Scientist: The target is a glyoxalase-like domain-containing protein: MGIRYQVVIDTPDPNELARFWAQALGYEVENHTPLLHRMMDSGEIAADRVVRDGDRLYWLDFSAIREPQAPVDETTGIANGDRIVFQLVPEPKTAKNRLHLDVEVGPERRATEVIRLETLGATRLYDGDLGGEWTTMADPHGNEFCVQ

The starting binder is: SLLYKEDYESDDAFEEAVREHVLSIKKGLKDPKLRKEAFDEGLESADHLEAKYPAYKDVAEALRQLAYANPPNQ

A model of the two together, with the target as the first chain:
Amino acid sequence: MGIRYQVVIDTPDPNELARFWAQALGYEVENHTPLLHRMMDSGEIAADRVVRDGDRLYWLDFSAIREPQAPVDETTGIANGDRIVFQLVPEPKTAKNRLHLDVEVGPERRATEVIRLETLGATRLYDGDLGGEWTTMADPHGNEFCVQ
Amino acid sequence: SLLYKEDYESDDAFEEAVREHVLSIKKGLKDPKLRKEAFDEGLESADHLEAKYPAYKDVAEALRQLAYANPPNQ
Repeated sequence: MGIRYQVVIDTPDPNELARFWAQALGYEVENHTPLLHRMMDSGEIAADRVVRDGDRLYWLDFSAIREPQAPVDETTGIANGDRIVFQLVPEPKTAKNRLHLDVEVGPERRATEVIRLETLGATRLYDGDLGGEWTTMADPHGNEFCVQ
Repeated sequence: SLLYKEDYESDDAFEEAVREHVLSIKKGLKDPKLRKEAFDEGLESADHLEAKYPAYKDVAEALRQLAYANPPNQ
């Protein structure tokens, strides 16, 4: 039985990047409001590390996205499935990433998906062709990913 | 202006025209002087693409979301 793992993306703005990737993948931003209320009430998190948007609370230091159908722990808002976590770092990106996501849409949808992703805030970098075509893009924070 | 496939030599030419149009609207939404015009054009283009070209329906929805995130006079 193999060890499980989780993808974490470092970013200077976890909530902004999570919103982009949620739209890009058709995922949902996790709603950790129940957990954050409890942690604020207990003093485990300072109020200046929490952002309010309507009746929802968000971390400054983290965000996460989940598939829409993933089971969610109602007491925390954390999904019990595949998820991508976004973690606050202060440093901007300065070099090419050594890991990247492949966004699998298929050859017939690639061109329109690239346009959609550019509309959402990504940047097209270049196309490639090595036994199959792809387009390399950067997310709004400069992280490289491929559409194929 | 609204984009029609019959005005282009190929599907690829139309795709590039749609891409350039979307990017132009995106640029206009970032400029306070052009934002209202870009907002109106973005919504009109989204309605047109969705109604006429099913392959572009997700582009149309993204374009609406972009416009509503950049409303005029904000």

All structures and binding effects here are computed and would need testing by experiment.

What does V59D, in the binder's third helix, do?

Colleague: It is predicted to diminish binding greatly. Val59 rests against the target's Thr112, Ile115 and Arg116, whereas the mutant cannot be placed reliably. Burying a charge where valine sat is probably too costly.

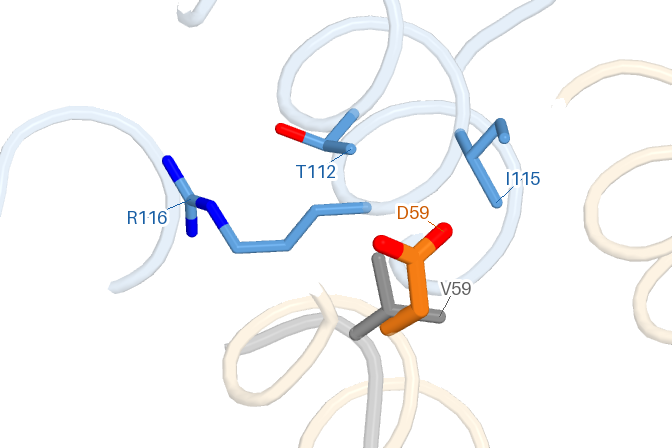
V59D laid onto the parent's pose, with the old side chain gray, the new one orange, and target Thr112, Ile115 and Arg116 blue. The close-ups each come from a single predicted structure, whose polar contacts are dashed; some don't hold up in repeat predictions, and the text doesn't count them.

Scientist: What about E15F, in the first helix?

Colleague: That swap is predicted to be harmful. Glu15 only grazes target Ala111 and Ile115, while phenylalanine presses against both. The added contact brings no benefit, perhaps because this spot suits bulk poorly.

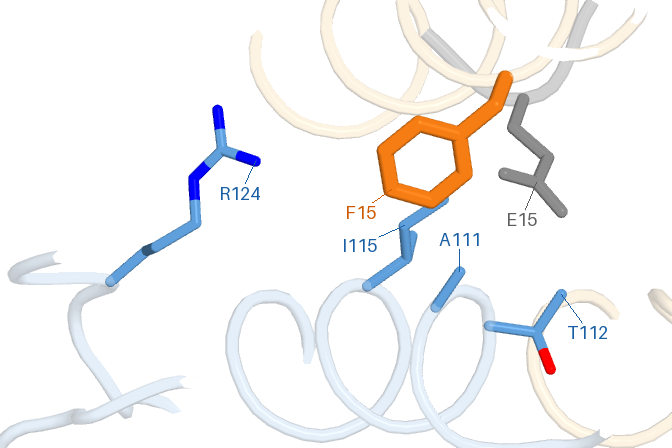
E15F beside target Ala111, Thr112, Ile115 and Arg124.

Scientist: And Y56D, in the loop before the third helix?

Colleague: Predicted binding falls sharply. Tyr56 lies against target Thr112, and with aspartate no dependable binding arrangement emerges. A short, charged side chain probably cannot replace the ring's broad surface.

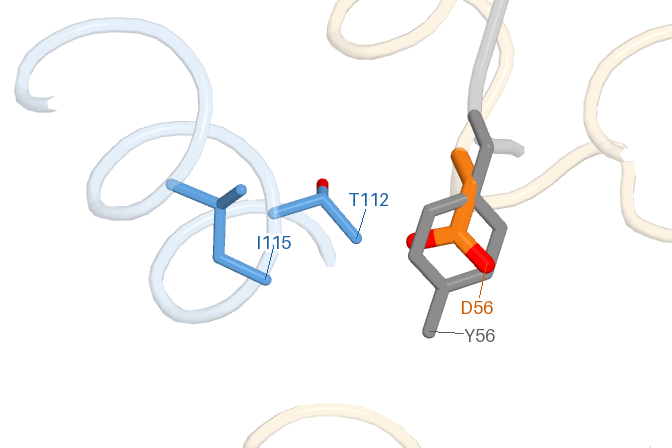
Y56D with target Thr112 and Ile115.

Scientist: How does A62L, in the third helix, fare?

Colleague: It is predicted to diminish binding. Ala62 nestles against target Thr119 and Leu120, but leucine meets Thr112, Ile115 and Arg116 as the binder shifts. Binder Lys26 gains contact with target Thr119, and binder Asp58 with Thr112. However, binder Arg19 stops packing against target Glu118, Val22 leaves target Thr119, and Lys26 loses its hydrogen bond to the Glu118 backbone. Leucine seems too large for the original fit.

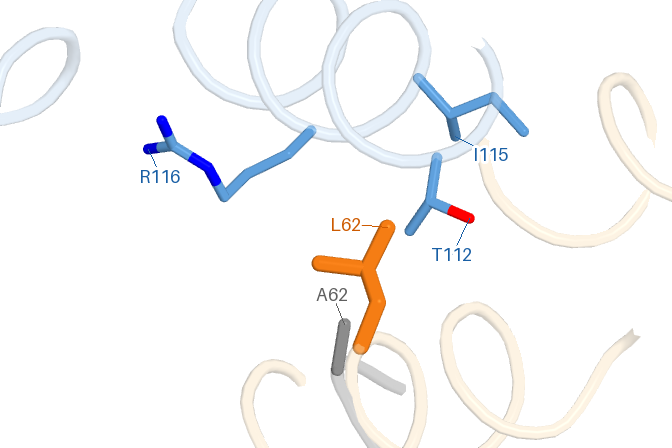
A62L with target Thr112, Ile115 and Arg116, the parent laid onto the new pose.

Scientist: What happens with S45L, in the second helix?

Colleague: This mutant is predicted to boost binding and becomes the parent. Neither serine nor leucine touches the target consistently, though binder Lys26 now leans on target Glu118. Leucine favors helices and may steady the binder's fold, but the contacts do not establish a cause.

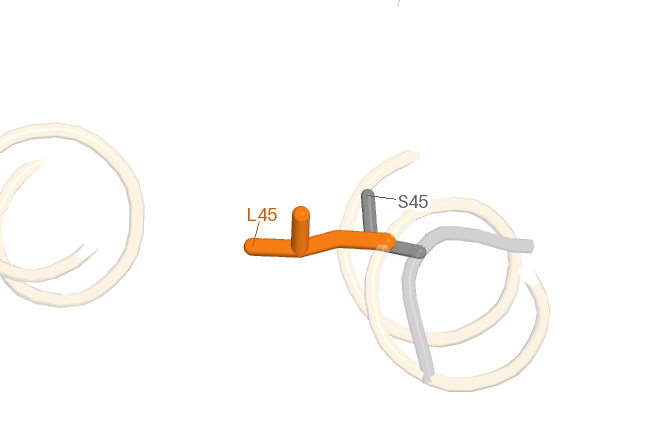
S45L, with no target residue near enough to draw.

Scientist: What does K26H do in the first helix?

Colleague: The prediction is that it harms binding. Lys26 lies along target Glu118 and hydrogen-bonds to its backbone, and histidine trades both for contact with Thr119. Lysine's long, flexible side chain is probably what reaches that backbone.

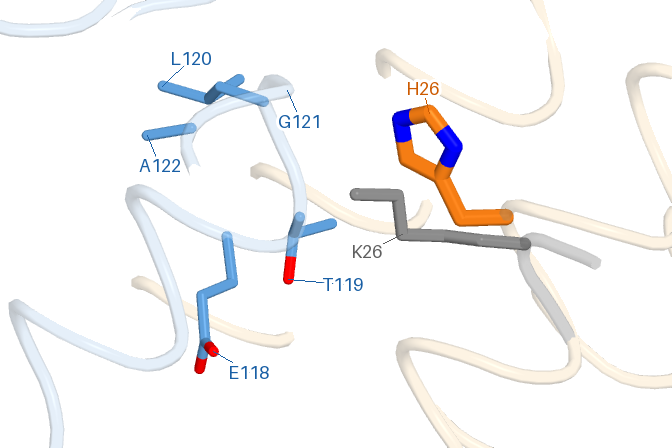
K26H near target Glu118, Thr119, Leu120, Gly121 and Ala122.

Scientist: And L63M, in the third helix?

Colleague: It is predicted to be harmless but no better, so the parent keeps Leu63. Both residues sit against target Thr119, and methionine, nonpolar and similar in size, plausibly fills the same space.

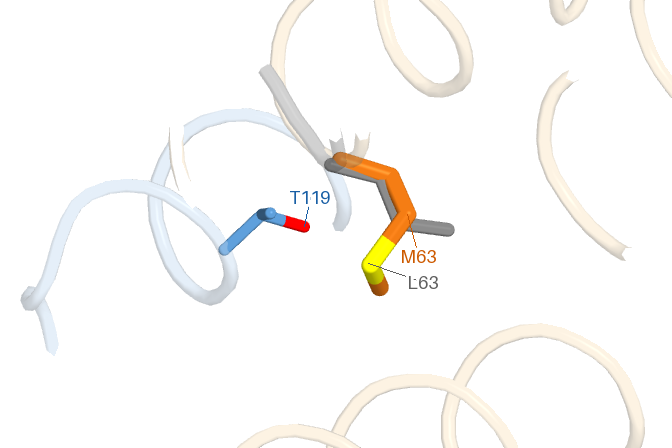
L63M beside target Thr119.

Scientist: How about D58L, in the same helix?

Colleague: Predicted binding is about the same, and Asp58 stays. The swap removes a negative charge near target Glu113 and adds contact with Arg116. That sounds favorable, so the repulsion may be mild, or its relief offset by another cost.

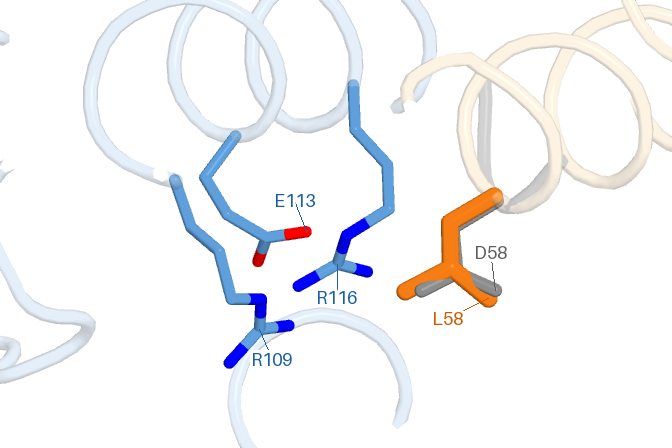
D58L with target Arg109, Glu113 and Arg116.

Scientist: What follows from R19D, in the first helix?

Colleague: It is predicted to be very harmful. Arg19 stretches across target Ile115, Glu118 and Arg124, forming a salt bridge with Glu118 despite the like charge of Arg124. Aspartate still touches Ile115 and pairs with Arg124, but it covers less surface and brings negative charge near Glu118. Binder Glu16 also loses its own salt bridge to Arg124. The new pairing apparently cannot repay these losses.

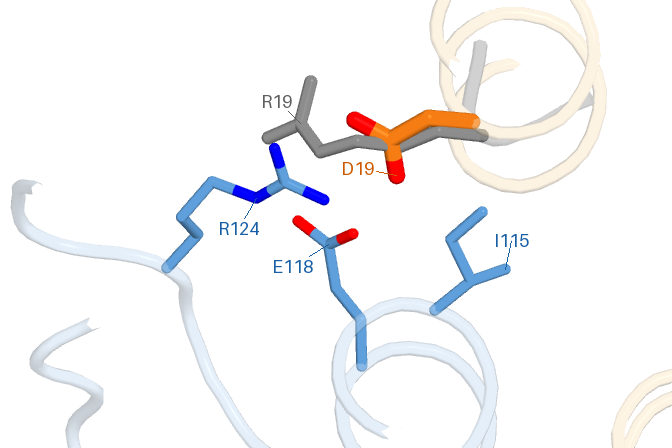
R19D among target Ile115, Glu118 and Arg124.

Scientist: What about Q65N, in the third helix?

Colleague: Binding is predicted to hold roughly level, so the parent stands. The shorter asparagine loses Gln65's hydrogen bond to target Gln23, and binder Ala62 parts from target Leu120. Neither contact appears essential.

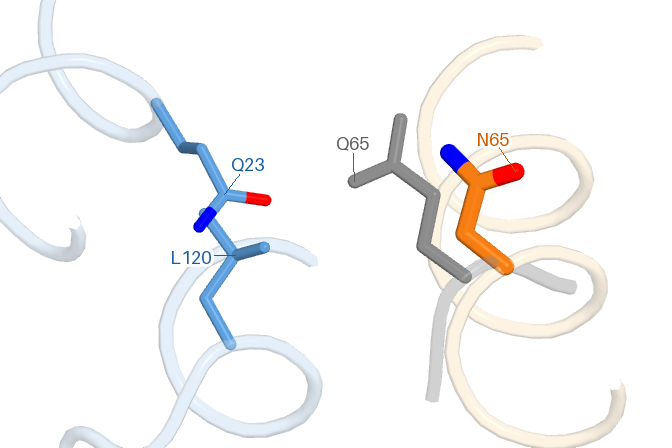
Q65N near target Gln23 and Leu120.

Scientist: And its neighbor, with L66S?

Colleague: This swap is predicted to diminish binding. Leu66 rests on target Thr119, whereas serine hydrogen-bonds to that residue's backbone. The salt bridge from binder Glu16 to target Arg124 also disappears. Nonpolar packing may be worth more here than a hydrogen bond that competes with water.

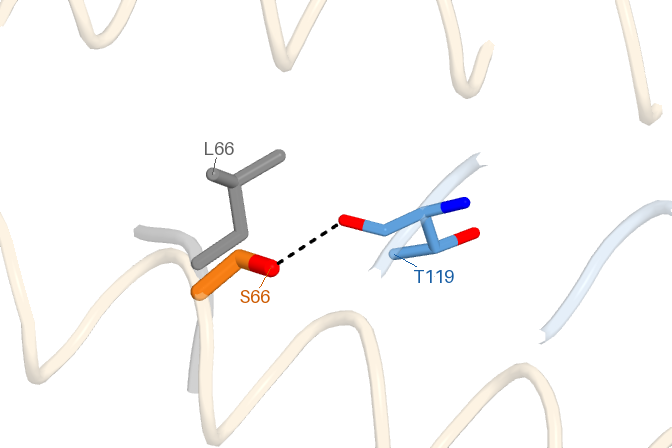
L66S beside target Thr119.

Scientist: How does A62S, also in the third helix, compare?

Colleague: It is predicted to be neutral and is not kept. Serine replaces alanine's packing against target Thr119 and Leu120 with a hydrogen bond to Thr119. Binder Leu23 gains contact with target Glu118, while binder Val22 and Leu63 leave Thr119 and Gln65 loses its bond to target Gln23. Taken with A62L, this suggests that size matters more than polarity here.

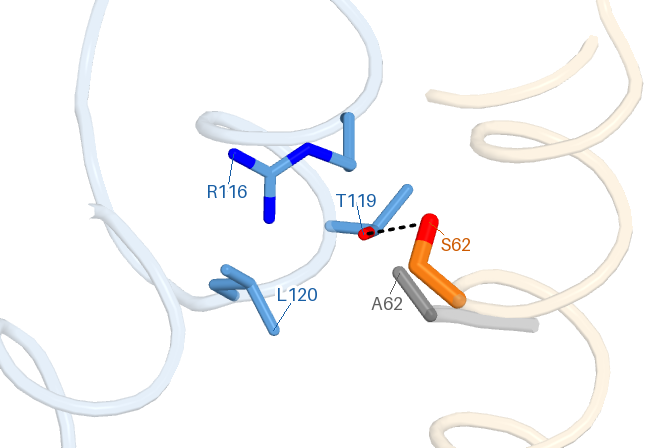
A62S with target Arg116, Thr119 and Leu120.

Scientist: What does A55K do, in the loop before that helix?

Colleague: Little change in binding is predicted, so Ala55 remains. Alanine only brushes target Thr112, and lysine settles against it. Binder Leu23 picks up target Glu118, but binder Val18 loses target Ile115, so the gains and losses may cancel.

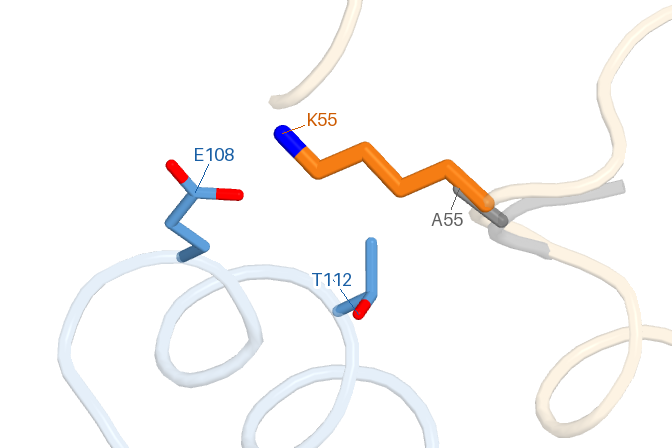
A55K near target Glu108 and Thr112.

Scientist: And L63Y, in the third helix?

Colleague: That mutant is predicted to diminish binding severely. Tyrosine still meets target Thr119, as leucine does, while binder Lys26 stops packing against target Glu118. Those contacts hardly explain so large a drop. Since methionine is tolerated, the rigid ring or its hydroxyl may fit poorly.

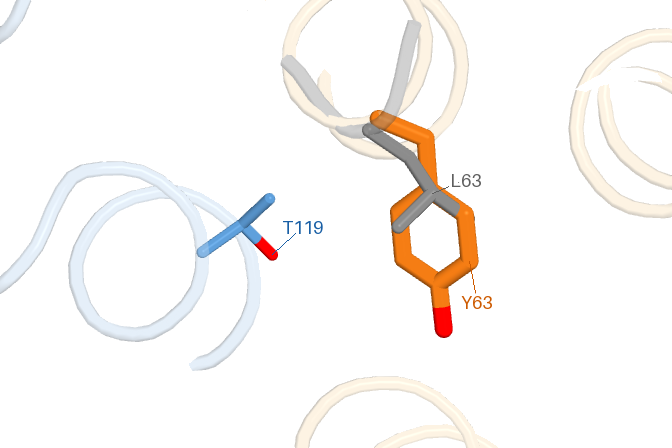
L63Y beside target Thr119.

Scientist: What comes of Y56E, in the loop?

Colleague: It is predicted to be strongly harmful. Glutamate scarcely reaches target Thr112, where tyrosine rests, and a new contact between binder Leu23 and target Glu118 does not compensate. Both acidic swaps at this position fare badly, which could reflect the lost ring, the added charge or both.

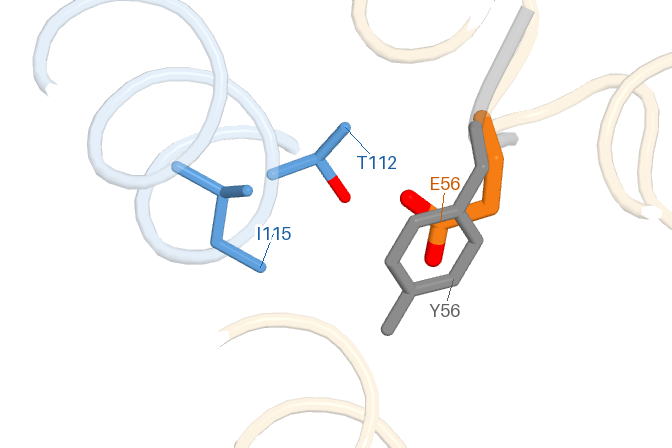
Y56E with target Thr112 and Ile115.

Scientist: How about E15G, in the first helix?

Colleague: It is predicted to be helpful, and the mutant becomes the parent. Before the swap, Glu15 sits against target Ala111, whereas glycine merely skims Ile115. With phenylalanine unfavorable and glycine favorable, less bulk here may let the surfaces settle together.

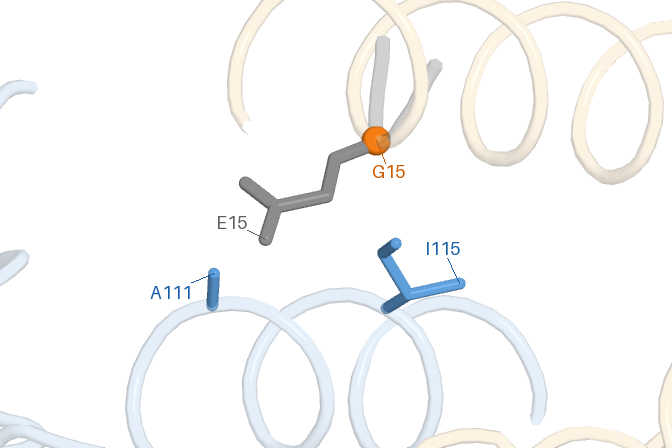
E15G beside target Ala111 and Ile115.

Scientist: Which design comes out best overall?

Colleague: The one carrying S45L and E15G, which has a confidently modelled interface and is predicted to bind better than the start: SLLYKEDYESDDAFGEAVREHVLSIKKGLKDPKLRKEAFDEGLELADHLEAKYPAYKDVAEALRQLAYANPPNQ

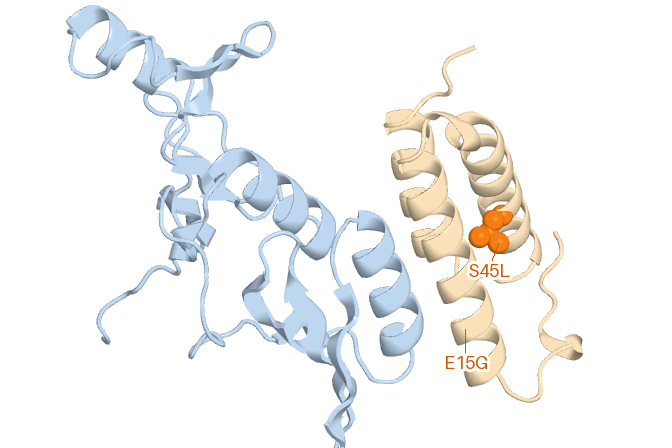
The whole final complex, with the target pale blue, the binder pale orange, and the S45L and E15G sites as orange spheres.

Scientist: What does this target want from a binder?

Colleague: The predictions favor nonpolar packing along the target helix bearing Thr112, Ile115 and Thr119, supplied by binder Val18, Val22, Tyr56, Val59, Ala62, Leu63 and Leu66. They also favor long, positive side chains at binder positions 19 and 26, which engage the side chain and backbone of target Glu118, respectively.

Size matters too. In the binder, the preferred choices are glycine at 15, a small residue at 62, and leucine or methionine at 63, with leucine at 45 apparently helping indirectly. Positions 55, 58 and 65 tolerate the swaps tried. The predictions argue against acidic residues at 19, 56 or 59, bulky ones at 15 or 62, histidine at 26, tyrosine at 63 and serine at 66.